The target was 4-diphosphocytidyl-2-C-methyl-D-erythritol kinase from Synergistota: MPWQKPGHVFLGRPILTEVIVLEELLISPIKINVTLKVLFQRPDGYHEIISLFWKKKGIEGLTIQPRDSENIGDIIITEGMEISGENILVRTLKWARSKCSNIPPLQICLKKEYPTGSGVGAGSGNAAVLLCWLSDKYGLDIENGPVSRIGADVPFLAGNADLAIVRGLGEKVEPLTGTPDLKWLLVFPRWRSDTSAAYMEIDRSRKNNKTVHRYEVCREEILTIFEKLRSKEKIGLLHNDFLEALSKKHSEYRTAFDIAEKSGSLAWGLSGSGSAIFMMFSDGFSLNNAKQFLDREEWIIKTTELE

The starting design was a 64-residue minibinder: MTFRLRIRTDLNEDEFIKLIVKYVEELAKELGLDGGIVVVEISKTPDELVYEVELEFFSDDDER

In silico complex, binder last:
Amino acid sequence: MPWQKPGHVFLGRPILTEVIVLEELLISPIKINVTLKVLFQRPDGYHEIISLFWKKKGIEGLTIQPRDSENIGDIIITEGMEISGENILVRTLKWARSKCSNIPPLQICLKKEYPTGSGVGAGSGNAAVLLCWLSDKYGLDIENGPVSRIGADVPFLAGNADLAIVRGLGEKVEPLTGTPDLKWLLVFPRWRSDTSAAYMEIDRSRKNNKTVHRYEVCREEILTIFEKLRSKEKIGLLHNDFLEALSKKHSEYRTAFDIAEKSGSLAWGLSGSGSAIFMMFSDGFSLNNAKQFLDREEWIIKTTELE
Amino acid sequence: MTFRLRIRTDLNEDEFIKLIVKYVEELAKELGLDGGIVVVEISKTPDELVYEVELEFFSDDDER
């Protein structure tokens, strides 16, 4: 068990001029698309959107600490749910190190609590936390760098606004002030949504029945919805262009929306391209009613209250 | 470069992570992959004593 190298006694070591950062749990934000419309497909193949983004404190968190070891650079440890595809924190570290050379080697631990492809931008939230931490500790400039290259939702999630009209791919942020004080549930079904496939379904449907969304109209609709939420007015199902195709595949969405209505939710819908469902409430009694009904649904793998 | 392991251990989570970090450092040195990024993905199995661990090494000049 004890392992020792025979060797050189180091008579002294460099003294750092700054305090080594202690391990700190940093809670990652998520975003909810309260509304979502796909405006058009760009020549480069990406789609322009307009959406009301709402930032919420998530349940995932990071611990970040500098490492003393010189044998390897960064270590990212993830646990929990399966990860498919690229790890956004790798992309974040590569980007940050290209802009800032004084970042020491890091150990980052993340426990995954959200299913991949759930429509809440959990990965982008983790990236945002890391970027903000690096900005605070090492002076990384995240305001003037194009952090949207890390992920489309990162500019919003790393910014200061809790609520915004968002367009482009998710990077063009118009902050709103006066965030409504509402209670939230997120509902995670057992199925996943593939964002690329979701866009292809929109493109296919629009070849036969062209839907034209105009920015000015969509923006005014968002402002109307925002004011209704501030006054705690009942709205019902909120628009999301991805919902039609997804709800045809999964009739359970109608069941969830019926539960939201009969339990007294003010507003509900699909976040992102799915699969997560959100519900907003003016009071805890209505929220608890929804939870009781949702607990009976076998297709739900997780229900989360948000602050 | 990707490595997959199944590890049986009764260590608590903090002790297990420290062990994995030490192993990863030694492996990176042996492979000449120091100075990059390593992603360590830890997954539970139905057997609470057995973990699946995936290591993926990224170099500074990785094409990603």

The site centred on an exposed target strand, Asp74 to Glu79, with its flanking loops and a neighbouring helix. Binder strand 2 paired with it through backbone hydrogen bonds from Val38, Val40 and Ile42, while Ile37 rested against the target's Ile76, Val90 and Leu93. From binder helix 1, Glu25 formed a salt bridge with target Arg67.

All structures were modelled, so every effect on binding is a prediction rather than a measurement. Each step mutated the parent, the best binder up to that point.

## Step 1: E13R, E41D, F57N

With E13R, E41D and F57N, computed binding went down. In helix 1, Arg13 replaced a like-charge approach to target Glu79 with a salt bridge. In strand 2, Asp41 hydrogen-bonded to target Thr78 instead of the Ile83 backbone, and in strand 3, Asn57 gave up packing against target Ile72. Any benefit from the salt bridge was apparently outweighed, though no single mutation could be blamed.

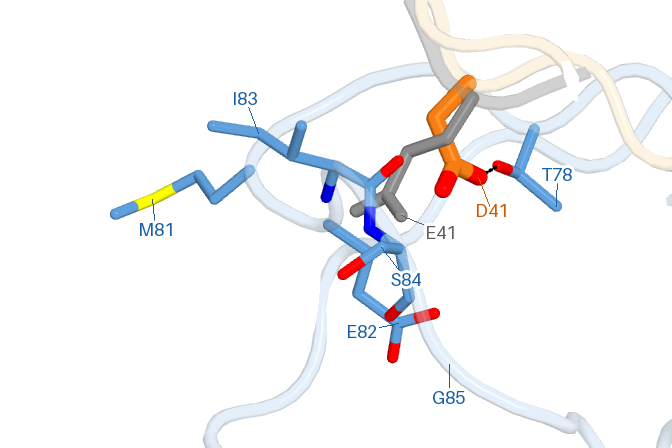
E41D near target Thr78 and Ile83, with the old side chain gray, the new one orange and target residues blue. The close-ups each come from a single predicted structure, whose polar contacts are dashed; the text counts only contacts that most of the models share.

## Step 2: F57I

F57I alone was predicted to be tolerated, without displacing the parent. Isoleucine lost the ring's contact with target Ile72, while binder Val21 and Val24 met target Gln107 and Ile75, respectively. The aromatic contact seemed dispensable, or at least replaceable.

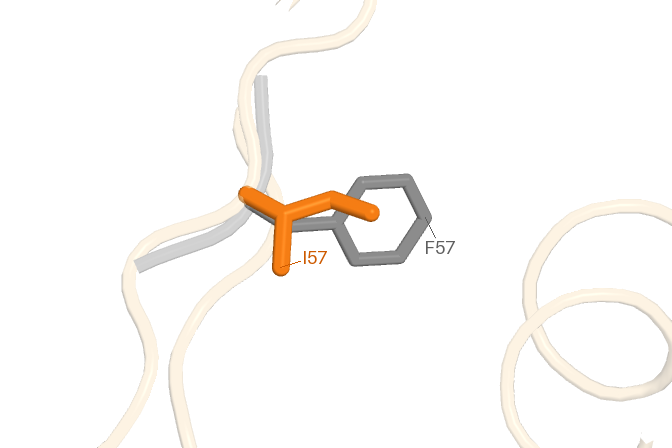
F57I, with the old binder laid onto the new pose and no target residue close enough to draw.

## Step 3: D62E

D62E left computed binding about the same. Binder Asp62, in a loop, had only grazed target Lys94, and the longer glutamate found no lasting partner.

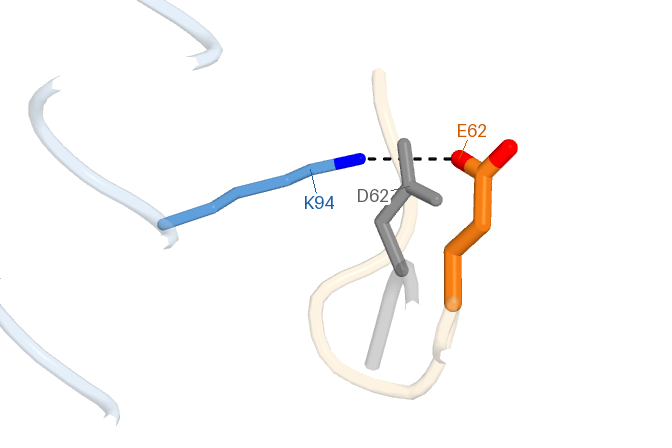
D62E beside target Lys94.

## Step 4: L19A, K29R, D62G

The combination of L19A, K29R and D62G was about as likely to bind as the parent, by the model. Helix position 19 engaged nothing before or after, and positions 29 and 62 lost only glancing contacts with target Asn71 and Lys94, which probably contributed little.

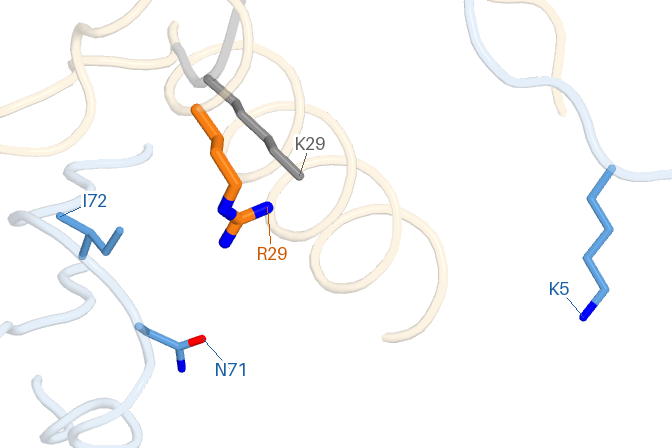
K29R near target Lys5, Asn71 and Ile72.

## Step 5: I17E

The single mutation I17E was predicted to be damaging. Ile17, in helix 1, had lain at the fringe of target Ile77, Glu79 and Gln107. Glutamate packed against Ile77 but brought its negative charge close to Glu79. Repulsion, together with the cost of placing a carboxylate beside a hydrocarbon surface, was the likely explanation.

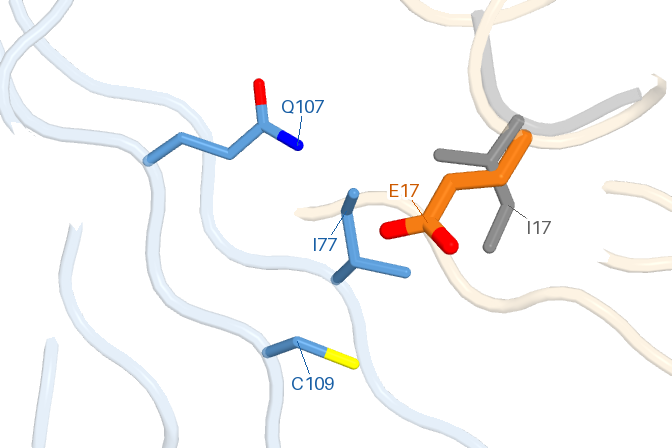
I17E near target Ile77, Gln107 and Cys109, with the old binder laid onto the new pose.

## Step 6: K29F, V39I, V40T

Computed binding fell sharply with K29F, V39I and V40T. The variant could not be placed reliably, so its contacts were unknown. In the parent, Lys29 had brushed target Asn71, while Val39 and Val40 on the pairing strand had covered target Ile76 and Ile77. Threonine resembles valine in shape but carries a hydroxyl, which may have suited this nonpolar surface poorly, although the other mutations could also have been responsible.

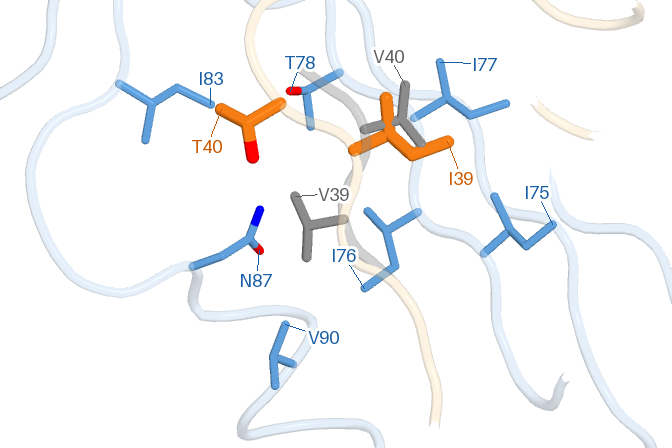
V39I and V40T near target Ile76, Ile77 and Thr78, with the variant laid onto the parent's pose.

## Step 7: K29R, E41T, S43L

A variant carrying K29R, E41T and S43L was predicted to bind more tightly and became the parent. On strand 2, Thr41 hydrogen-bonded to target Thr78 in place of glutamate's bond to the Ile83 backbone. Leu43 settled against target Gly80, Met81 and Glu82, which serine had not engaged, whereas Arg29 only skimmed target Ile72. The strand mutations were thus the more plausible contributors, and threonine's preference for strands may have helped.

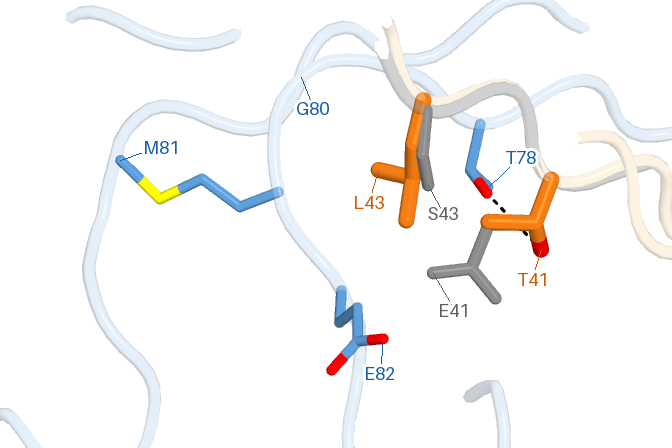
E41T and S43L near target Thr78, Gly80, Met81 and Glu82, with the old binder laid onto the new pose.

## Step 8: L19Q, L43S, E63Q

L19Q, L43S and E63Q made little difference to computed binding. The pose shifted, Ser43 lost leucine's packing on the target loop, Gln63 reached target Lys94, and Gln19 remained uninvolved. Either Leu43 mattered less than its contacts suggested, or the new contact compensated.

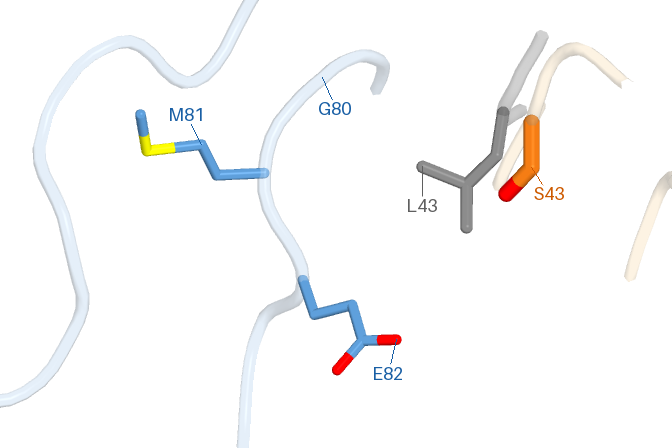
L43S beside target Gly80, Met81 and Glu82.

## Step 9: K18W, I42N, L43I

By the model, K18W, I42N and L43I made the design less likely to bind. In a shifted pose, Trp18 on helix 1 met target Leu16, and Asn42 kept the backbone bond to target Thr78 while adding another to Gly80. Ile43, however, scarcely reached the target loop, and binder Thr41 lost its hydrogen bond. The new contacts apparently failed to offset the changes along strand 2, where asparagine's low strand propensity may have been a liability.

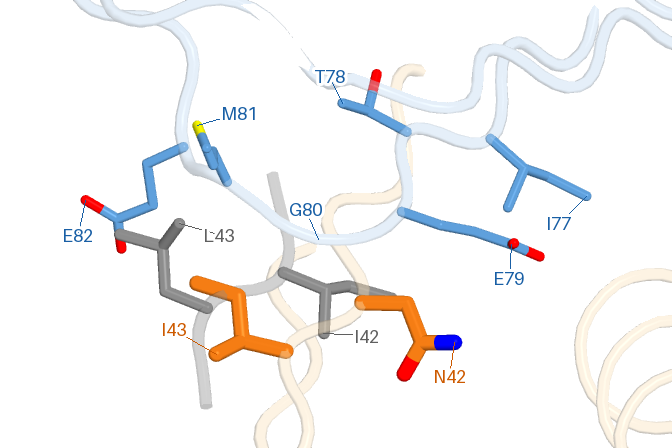
I42N and L43I alongside target Ile77 through Glu82.

## Step 10: F58I

F58I was predicted to be advantageous and was carried forward. Both side chains at this strand 3 position lay against target Val90, but the binder moved. Its Gly35 and Gly36 gained backbone hydrogen bonds to target Asn71 and Gly73, and Ala28 regained target Ile72, although some packing on target Arg67, Ile75 and Ile76 was lost. The smaller side chain may have allowed a pose that extended the backbone pairing.

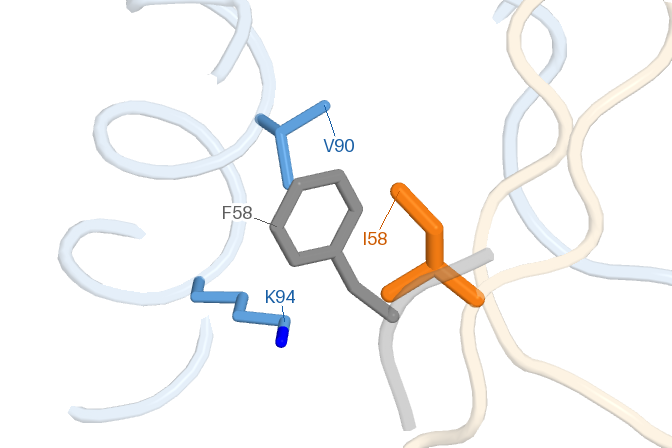
F58I near target Val90 and Lys94.

## Step 11: L19Y

Computed binding was essentially unchanged by L19Y. Like leucine, alanine and glutamine before it, tyrosine at this helix position made no persistent contact with the target.

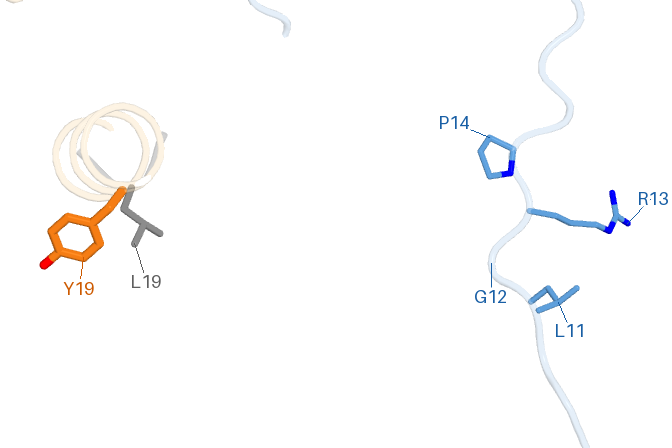
L19Y with target Leu11, Gly12, Arg13 and Pro14.

## Step 12: L11H, F16W, L43N

Together, L11H, F16W and L43N were predicted to be neutral. The binder's loop residue Leu11 had touched target Leu11 and Arg13; histidine instead lay along target Gly12 to Pro14 and hydrogen-bonded to the backbone there. Trp16 found no partner, and Asn43 lost the packing on target Met81 and Glu82. These peripheral changes may have cancelled, or each may have been small.

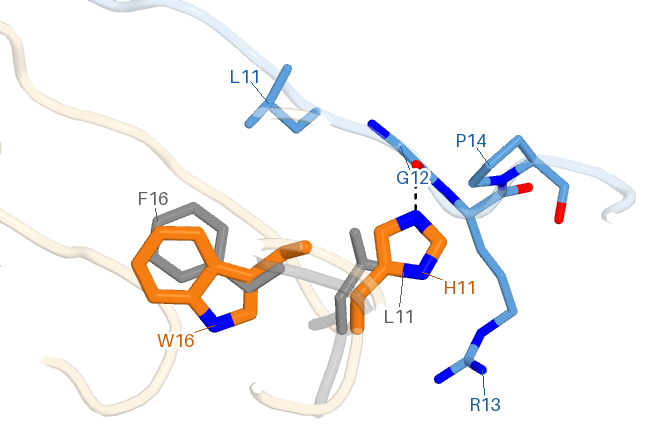
L11H and F16W near target Leu11 through Pro14.

## Step 13: R6I, F16V, V38I

The design was predicted to bind more weakly with R6I, F16V and V38I. Ile6, on strand 1, lost arginine's contact with target Pro6, and position 16 stayed out of the interface. Ile38 preserved valine's contacts, but nearby Gly36 lost its backbone bond to target Gly73. Extra bulk against target Ile72 may have disturbed the pairing, though this was not tested alone.

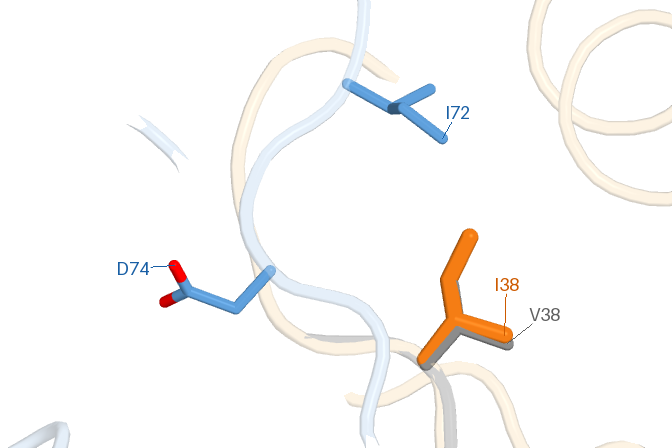
V38I beside target Ile72 and Asp74.

## Step 14: D10F, E25A, L43P

D10F, E25A and L43P lowered computed binding. In an altered pose, Ala25 touched target Ile72 but could not replace the salt bridge to Arg67. Pro43 left target Met81 and Glu82, its neighbour Ile42 came away from target Ile77, and loop position 10 remained unengaged. Both the missing charge pair and proline's poor fit to a strand were plausible causes.

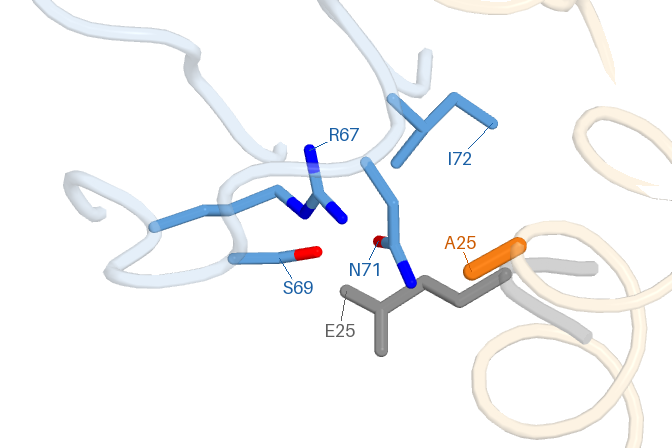
E25A near target Arg67, Ser69, Asn71 and Ile72.

## Step 15: K22Y, G36Y, I42N

With K22Y, G36Y and I42N, the design was far less likely to bind, by the model. Position 22 remained clear of the target. Tyr36 kept the backbone bond to target Gly73 but lost that to Asp74, perhaps because the loop needed glycine's conformational freedom. Asn42 lost the packing on target Ile77 and the backbone bond to Gly80. Fraying at both ends of the paired segment could explain the size of the drop.

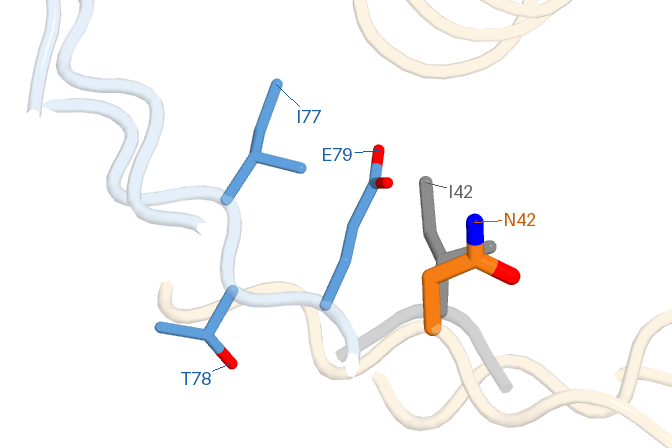
I42N beside target Ile77, Thr78 and Glu79.

## Step 16: E15K, A28G, L43V

E15K, A28G and L43V were predicted to be tolerated, and the parent was retained. Lys15 lost a faint contact with target Arg13, Gly28 drew back from target Ile72, and Val43 only brushed target Gly80 and Glu82. New packing by binder Val24 and Leu33 on target Ile75 and Ile72 may have made up the difference.

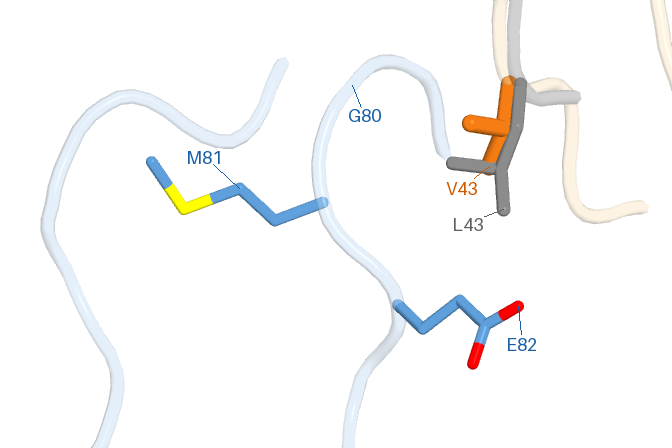
L43V near target Gly80, Met81 and Glu82.

## Step 17: E13R, D34H, V38A

Computed binding went up with E13R, D34H and V38A, and all three were kept. Arg13 again turned a like-charge approach to target Glu79 into a salt bridge, while His34, like aspartate, hardly met target Asn71. Ala38 gave up packing on target Ile72 but retained its backbone bonds, and binder Glu25 gained hydrogen bonds to the backbone of target Glu70 and Asn71. Charge reversal offered an attractive explanation, but E13R had also appeared in the unfavourable combination of step 1, so it could not take sole credit.

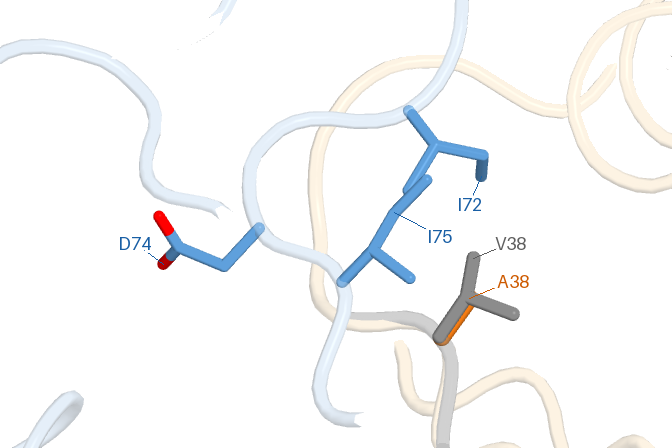
V38A near target Ile72, Asp74 and Ile75.

## The design and its site

The best design carried E13R, K29R, D34H, V38A, E41T, S43L and F58I: MTFRLRIRTDLNRDEFIKLIVKYVEELARELGLHGGIAVVTILKTPDELVYEVELEFISDDDER

It was predicted to bind far more tightly than the starting design, through a confidently modelled interface.

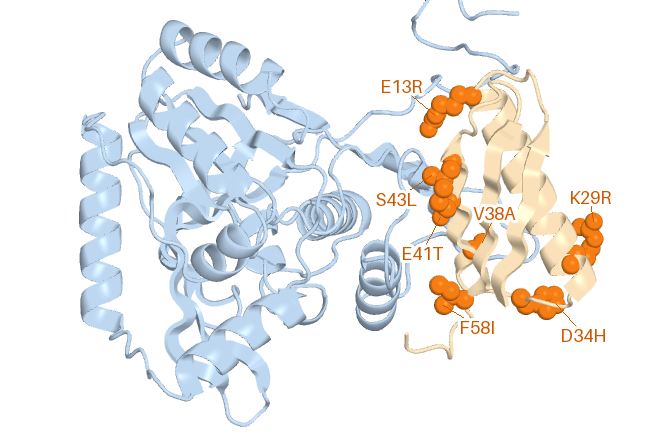
The whole final complex, with the target pale blue, the binder pale orange and side chains that differ from the start as orange spheres.

The predictions favoured a binder that paired its backbone with the target from Asn71 to Gly80, using Gly35, Gly36, Ala38, Val40 and Ile42. Nonpolar side chains surrounded this seam: binder Ile17, Val40 and Ile42 on target Ile77, binder Ile37 on target Ile76 and the adjoining helix, and isoleucine in preference to phenylalanine at position 58 on target Val90. Complementary charges lined the rim, with binder Arg13, Glu25 and Arg29 opposite target Glu79, Arg67 and Glu70, while Thr41 hydrogen-bonded to target Thr78. Binder positions 19 and 62 were permissive, and 43 accepted several replacements.

The clearest thing to avoid, by the model, was glutamate at binder position 17. On the weaker evidence of combined mutations, the predictions also disfavoured polar residues at 40 and 42, added bulk at 36 and 38, proline at 43 and loss of the charge at 25.